# Fitting an antibody to a Vibrionaceae periplasmic protein

The site on this periplasmic protein from Vibrionaceae mixes charged side chains with methionines, leucines and aromatic rings across helices and loops. A binder must cover the nonpolar surface while leaving polar groups either solvated or paired with a partner.

Target sequence: MKKYLLIPILMLSFNAFAEVTKDDVNAMRKEVKAMTKEEVTAKHIELFEAVKADPSEKNCDAFGAFDKASLREKKIDLMDMEAQKRGYDVSMACL

Starting antibody Fv: VH: QVQLVQSGAELKKPGSSVKVSCKASGYTLTKDFINWVKQAPGQGLEWIGRINAGSGTAHYNQDFKDKATLTVDKSTNTAYMELSSLRSEDTAVYYCARLDIDSRVDWGQGTLVTVSS VL: DIQMTQSPSTLSASVGDRVTITCKASENIDNYLSWYQQKPGKAPKLLIYGASLLQTGVPSRFSGSGSGTDFTLTISSLQPDDFATYYCGQTFGNQWTFGQGTKVEVK

The two are predicted to dock like this:
Amino acid sequence: MKKYLLIPILMLSFNAFAEVTKDDVNAMRKEVKAMTKEEVTAKHIELFEAVKADPSEKNCDAFGAFDKASLREKKIDLMDMEAQKRGYDVSMACL
Amino acid sequence: QVQLVQSGAELKKPGSSVKVSCKASGYTLTKDFINWVKQAPGQGLEWIGRINAGSGTAHYNQDFKDKATLTVDKSTNTAYMELSSLRSEDTAVYYCARLDIDSRVDWGQGTLVTVSS
Amino acid sequence: DIQMTQSPSTLSASVGDRVTITCKASENIDNYLSWYQQKPGKAPKLLIYGASLLQTGVPSRFSGSGSGTDFTLTISSLQPDDFATYYCGQTFGNQWTFGQGTKVEVK
Repeated sequence: MKKYLLIPILMLSFNAFAEVTKDDVNAMRKEVKAMTKEEVTAKHIELFEAVKADPSEKNCDAFGAFDKASLREKKIDLMDMEAQKRGYDVSMACL
Repeated sequence: QVQLVQSGAELKKPGSSVKVSCKASGYTLTKDFINWVKQAPGQGLEWIGRINAGSGTAHYNQDFKDKATLTVDKSTNTAYMELSSLRSEDTAVYYCARLDIDSRVDWGQGTLVTVSS
Repeated sequence: DIQMTQSPSTLSASVGDRVTITCKASENIDNYLSWYQQKPGKAPKLLIYGASLLQTGVPSRFSGSGSGTDFTLTISSLQPDDFATYYCGQTFGNQWTFGQGTKVEVK
């Protein structure tokens, strides 16, 4: 079972909260590229459930980076209604 | 049945403040997200901000950060939006909208706030 | 901040017409786009979420398409109940930003 390393978000901002950046997404894409679609779906659900339980900045950012990376690497089909619904729901919950 | 019931219309003078309530019924605010939206007469929709009913943490549209304050009172199952230093351009219908991670969007009926001399 | 530009501002149409409304984001918002219908004196109603997913209870004549910056709402055959104002709204980047609206009115 592969360990997935989350690349730390560089906290260079001195007056802003950490947000999912293009660099965060690009780093996550390397992780996602190595995953099967089945592994991506399982992780997507896991991160979604974490946001559902606790919509903290940490949980929101983790889902956001993974979801965007998964779409970019085509590991989530745009026709996958369940995955798209999870992404939309988190985008509304994690403002 | 889930409902968001907002407080009634307000007529205010410039420089005053108003606090609009949004009471949830049919369920308890625990994981819900309450958003507030402005619609000036004949105009489109403008997001004011959002509050997480679970944590009490609010996030604001930059244009409203010095105008609006969002709170939740879990004991009364009610969300509030306070508008300060009212001006004529604050005249609008204000909506609350429930966002739940398991639900789409439920809207309140709207509250007309009129600011006139 | 992300800007949403919606067109047309007003659209005159007849029952049975195919209606197309477009929404353009000032930057890539992936599929974080929703469509709303609003009738006078009423709160908005969600029609489409995630750019293309139909909300429960919304008639199948409504459909959404697009991703990234260019999005389209289509009504395949306009019905009398569809005369209303339509808004797109995005939730990318910690914002809920709306287009200016499209009023669909009787020709």

All structures and outcomes here come from computation, not from experiment. Numbering is sequential along each chain. Binder residues carry the label VH or VL, and all others belong to the target. Each round is compared with the baseline, the best design up to that point.

## Round 1: VL Y32D

Problem: What happens when the CDR-L1 substitution VL Y32D trades a ring for a carboxylate?

Solution: The design ranks far worse, and the baseline stands. The tyrosine hydrogen-bonds to target D67 and rests against S91, whereas the variant has no reliable pose. Lost packing and repulsion from D67 are plausible causes.

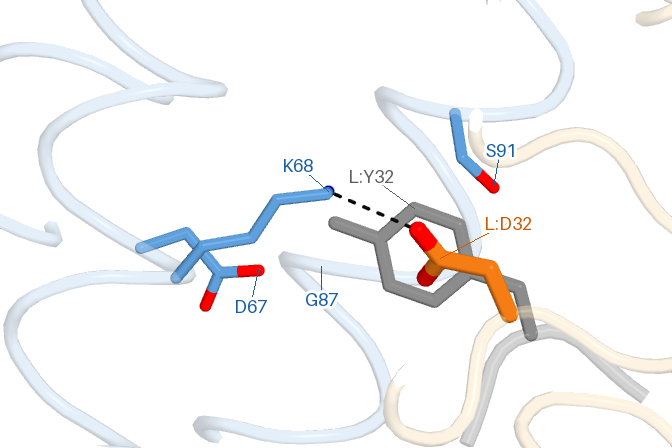
VL Y32D is shown with the old side chain gray, the new one orange, and target D67, K68, G87 and S91 blue. These views use one predicted model apiece and draw its polar contacts as dashes; the description keeps to bonds found in a majority of the models.

## Round 2: VH K31Y

Problem: How does VH K31Y, which makes a CDR-H1 lysine aromatic, fare?

Solution: Predicted affinity is lower, so the lysine stays. It has no persistent contact to lose, and the variant cannot be placed confidently, leaving the decline unexplained.

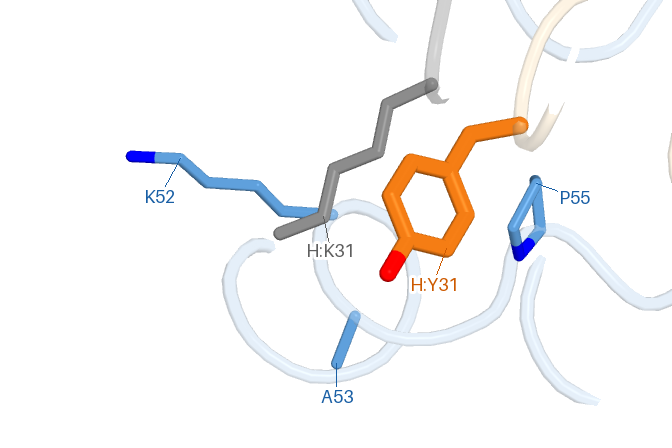
VH K31Y appears with target K52, A53 and P55.

## Round 3: VL Y32I and VL L53S

Problem: What follows from pairing VL Y32I in CDR-L1 with VL L53S in CDR-L2?

Solution: The pair ranks lower and is dropped. No dependable pose emerges, but isoleucine cannot reproduce the tyrosine's hydrogen bond to target D67, and serine offers less surface than the leucine that lies against M81 and K85. Either substitution could be responsible.

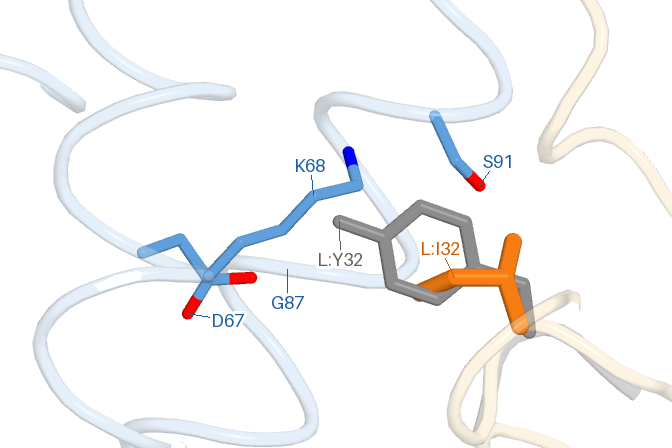
VL Y32I is drawn with target D67, K68, G87 and S91.

## Round 4: VL D30G

Problem: What is the effect of removing a CDR-L1 side chain through VL D30G?

Solution: The rank is about the same, and the baseline is retained. The aspartate's salt bridge to target R72 disappears, and glycine only grazes L78 and Q84. New contacts, including VL Y32 against Y88, may compensate, or the bridge may contribute little.

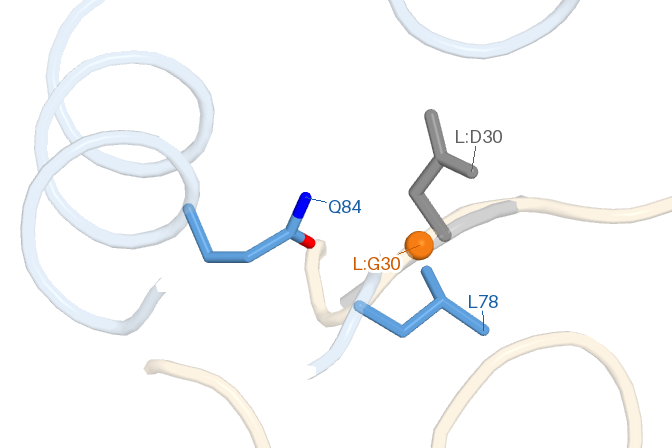
VL D30G is shown near target L78 and Q84, with the old binder laid onto the new pose.

## Round 5: VL G93Y

Problem: How does the design respond to a new ring in CDR-L3, VL G93Y?

Solution: This substitution is predicted to boost binding greatly and enters the baseline. Glycine makes no lasting contact, while tyrosine packs against target K22 and K68. Lysine has a long hydrocarbon stem that suits an aromatic face, so the ring probably uses surface previously left uncovered. VL N28 also gains packing and a backbone hydrogen bond with R72.

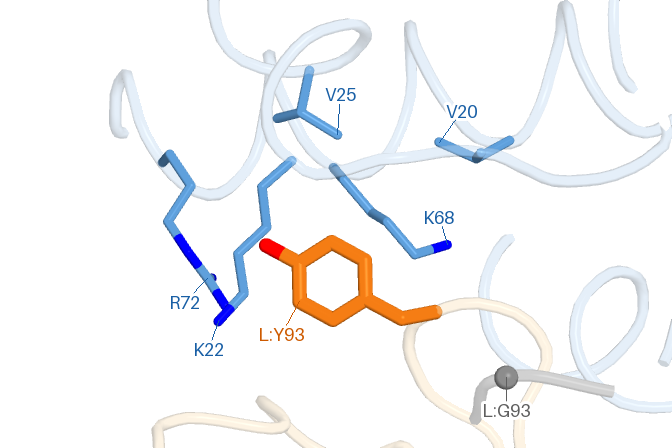
VL G93Y appears among target V20, K22, V25, K68 and R72.

## Round 6: VL N94G and VL W96Y

Problem: What do VL N94G and VL W96Y do together in CDR-L3?

Solution: The variant ranks far lower, and neither is kept. Glycine loses the asparagine's hydrogen bonds to the backbone of target V20 and C94. Tyrosine still meets L95, though with a smaller ring than tryptophan. Lost anchoring, a looser loop or reduced coverage could each contribute, and this round cannot separate them.

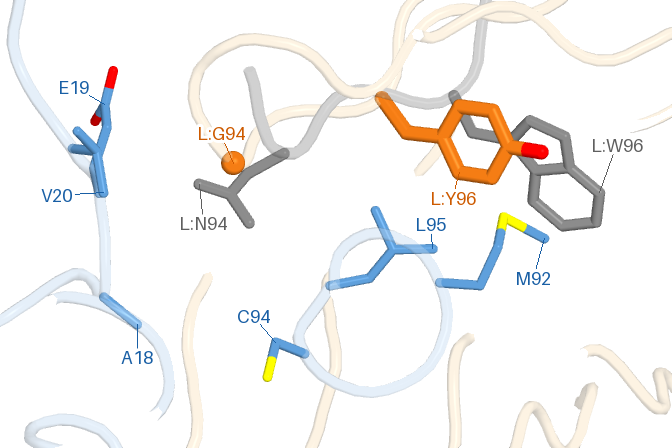
VL N94G and VL W96Y are shown with target residues including V20, M92, C94 and L95.

## Round 7: VL Y49F

Problem: What comes of deleting a framework hydroxyl with VL Y49F?

Solution: Predicted affinity is much lower, and tyrosine remains. Both rings lie against target K85 and Y88. Elsewhere, VL Y32 loses G87 and VL L53 gains M81. The hydroxyl appears important, but these contacts do not explain why.

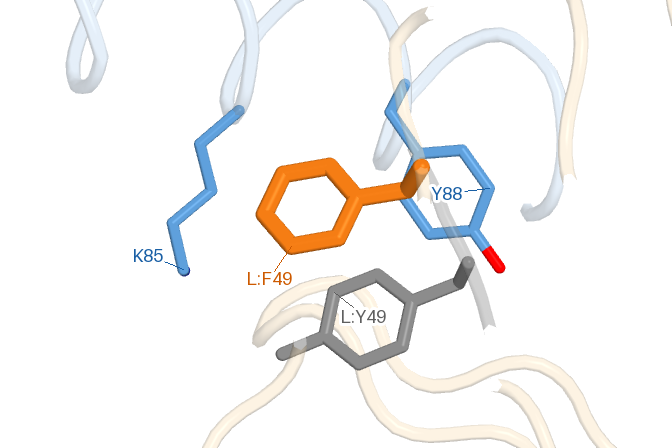
VL Y49F is drawn beside target K85 and Y88.

## Round 8: VH L99Y

Problem: Where does the design rank with VH L99Y in CDR-H3?

Solution: It ranks higher and becomes the baseline. Leucine contacts target M92 and L95. Tyrosine gives up L95 but keeps M92, reaches Y88, D89 and A93, and hydrogen-bonds to D89. A ring with a polar tip seems well matched to this patch, where nonpolar surface borders a carboxylate. VH F33 also gains contact with A93.

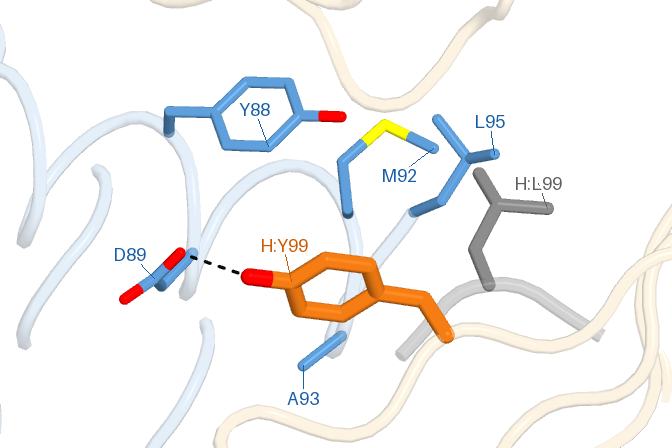
VH L99Y appears with target Y88, D89, M92, A93 and L95.

## Round 9: VL D30F

Problem: What happens when VL D30F puts a hydrophobic ring in CDR-L1?

Solution: Predicted affinity hardly moves, so the baseline stays. Aspartate now contacts target L71 and R72 and forms a salt bridge with the latter, while phenylalanine keeps only L71. A new salt bridge between VH R50 and target E57 may offset the loss.

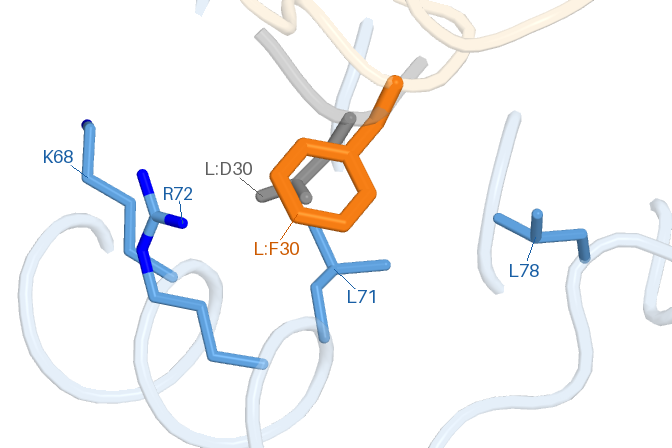
VL D30F is shown with target K68, L71, R72 and L78.

## Round 10: VL S34K

Problem: How does a long, positive side chain fare at the end of CDR-L1, in VL S34K?

Solution: It is predicted to diminish binding sharply and is discarded. Serine only brushes target Y88, and lysine makes similarly faint contact with S91, M92 and L95. Meanwhile, VL Y32 loses S91, and VH R50 loses its hydrogen bond to the L95 backbone. Accommodating the bulk and charge probably disturbs the surrounding interface.

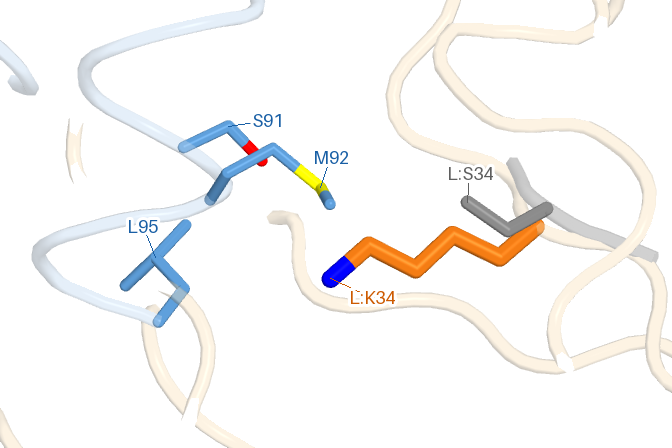
VL S34K is drawn near target S91, M92 and L95, with the old binder superimposed on the new pose.

## Round 11: VH N52Y and VL D30E

Problem: What results from combining VH N52Y in CDR-H2 with VL D30E in CDR-L1?

Solution: The pair ranks about level with the baseline and is not adopted. Tyrosine turns a glancing contact with target P55 into packing, and glutamate preserves the aspartate's contacts, including the R72 salt bridge. VL G50 and VL S52 lose hydrogen bonds to Q84, so gains and losses may cancel.

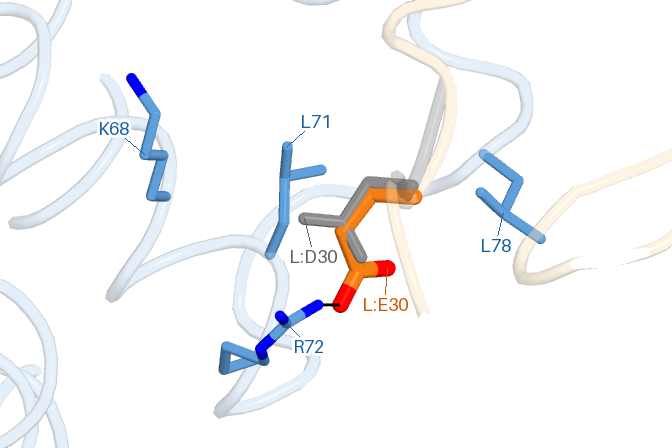
VL D30E appears with target K68, L71, R72 and L78.

## Round 12: VL D30N

Problem: What does exchanging an acid for its amide, VL D30N, do in CDR-L1?

Solution: The design ranks much worse, and aspartate stays. Asparagine keeps target L71 but loses the packing and salt bridge with R72. Glycine and phenylalanine also lack that bridge without a penalty, so charge loss alone is insufficient. The contacts offer no clear explanation.

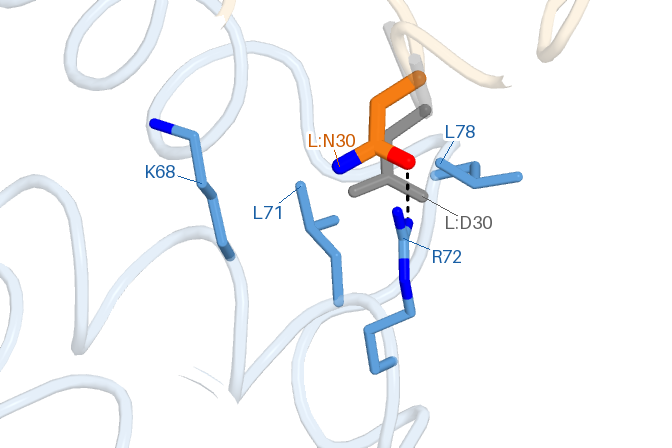
VL D30N is drawn with target K68, L71, R72 and L78.

## Round 13: VH N35T and VL F92Y

Problem: How do VH N35T in CDR-H1 and VL F92Y in CDR-L3 fare together?

Solution: Predicted affinity is higher, and both join the baseline. Threonine packs against target L95, which asparagine scarcely reaches. Tyrosine retains the ring's contact with K68 and hydrogen-bonds to R72 and, through its own backbone, to K68. VL Y93 also bonds to R72, while VL N28 lets go of it. A methyl group near leucine and a hydroxyl near arginine both make chemical sense, but neither substitution can be credited alone.

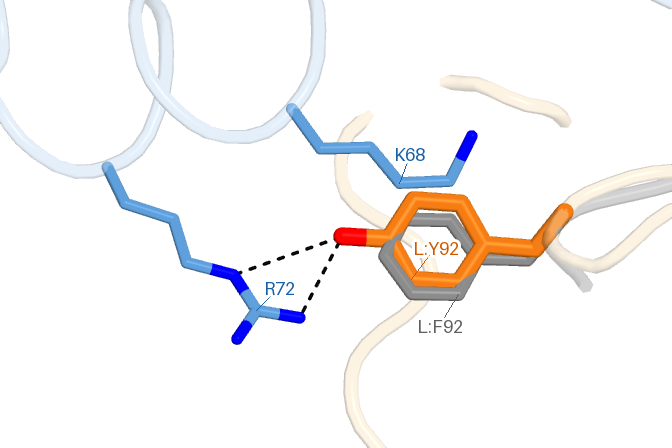
VL F92Y is shown beside target K68 and R72.

## Round 14: VL Y93R

Problem: What happens when VL Y93R replaces a CDR-L3 ring with arginine?

Solution: The variant ranks far lower and is set aside. Tyrosine covers target V20, K22 and K68 and hydrogen-bonds to R72, whereas arginine merely skims E19. Besides sacrificing that packing, it is probably repelled by the positive patch.

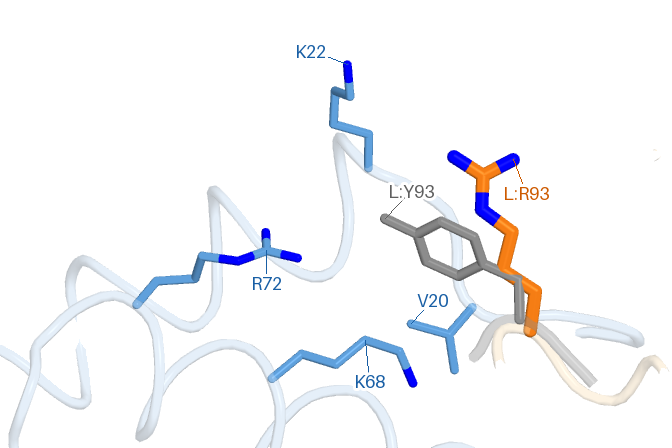
VL Y93R appears among target V20, K22, K68 and R72.

## Round 15: VL Y92Q

Problem: How does a flexible amide compare with a CDR-L3 ring in VL Y92Q?

Solution: Glutamine is predicted to diminish binding greatly, so tyrosine is kept. It still touches and hydrogen-bonds to target K68, but the R72 bond and the backbone bond to K68 are gone. The ring may supply a breadth and rigidity that glutamine lacks.

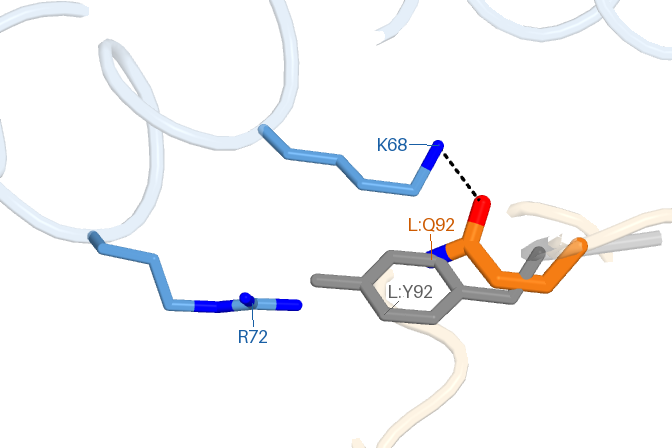
VL Y92Q is drawn with target K68 and R72.

## Round 16: VH F33I

Problem: What is the effect of making a CDR-H1 aromatic aliphatic with VH F33I?

Solution: Predicted affinity is essentially unchanged, and the baseline holds. Phenylalanine rests on target A93 and C94, and isoleucine on A93 alone. A smaller hydrophobic side chain appears sufficient here.

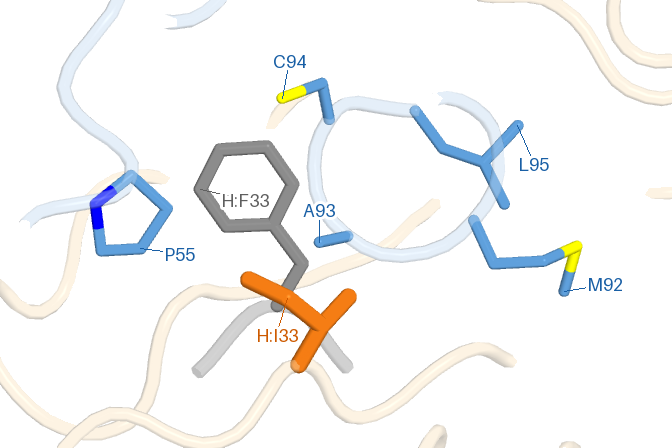
VH F33I is shown with target P55, M92, A93, C94 and L95.

## Round 17: VL L53F

Problem: What follows when VL L53F enlarges a CDR-L2 side chain?

Solution: The design ranks worse, and leucine remains. Both residues contact target M81 and Q84, but the ring exchanges K85 for M79. VL G50 and VL S52 lose their hydrogen bonds to Q84, and VL N31 switches from the L78 backbone to Q84. The extra bulk may unsettle this polar network.

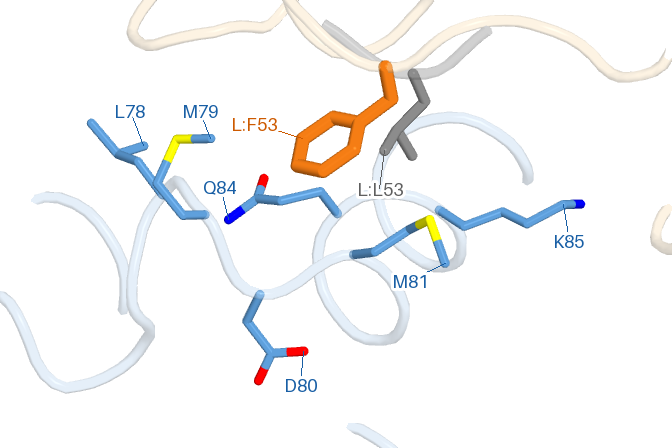
VL L53F appears with target residues including L78, M79, M81, Q84 and K85.

## The resulting design

The best design is that of round 13. It carries VH N35T, VH L99Y, VL F92Y and VL G93Y, ranks far better than the start, and has a confidently predicted interface.

Final sequence: VH: QVQLVQSGAELKKPGSSVKVSCKASGYTLTKDFITWVKQAPGQGLEWIGRINAGSGTAHYNQDFKDKATLTVDKSTNTAYMELSSLRSEDTAVYYCARYDIDSRVDWGQGTLVTVSS VL: DIQMTQSPSTLSASVGDRVTITCKASENIDNYLSWYQQKPGKAPKLLIYGASLLQTGVPSRFSGSGSGTDFTLTISSLQPDDFATYYCGQTYYNQWTFGQGTKVEVK

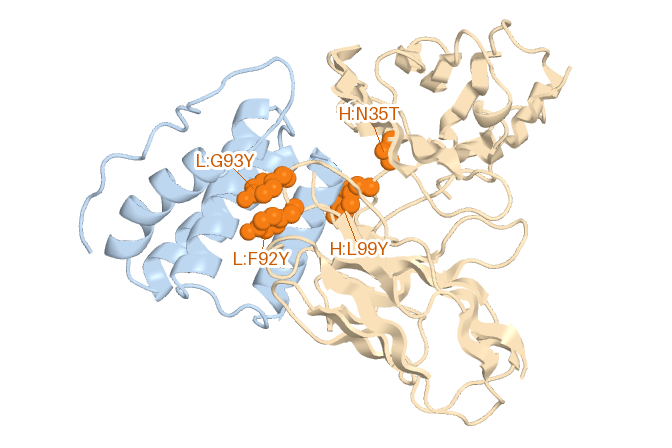
The whole final complex shows the target in pale blue, the binder in pale orange, and side chains that differ from the start as orange spheres.

## What this target wants from a binder

The predictions favor tyrosine where nonpolar surface meets charge. At VL 92 and VL 93, rings lie along the basic patch of target K22, K68 and R72 and offer hydrogen bonds. At VH 99, tyrosine covers M92 and A93 while bonding to D89. The existing VL Y32, beside D67, and VL Y49, against K85 and Y88, are best retained, including the latter's hydroxyl.

Around the target's C terminus, the favored design uses VL N94 for backbone hydrogen bonds and VL W96 and VH T35 for packing against L95, although these positions are changed only in pairs of substitutions. Leucine suits VL 53, and a small residue suits VL 34. VH 33 accepts phenylalanine or isoleucine, and VL 30 tolerates several chemistries, though not asparagine.

The predictions argue against arginine at VL 93, lysine at VL 34, aspartate at VL 32, glutamine at VL 92, and the rings tried at VH 31 and VL 53. Aromatic bulk appears to help only where the target offers both room and a matching surface.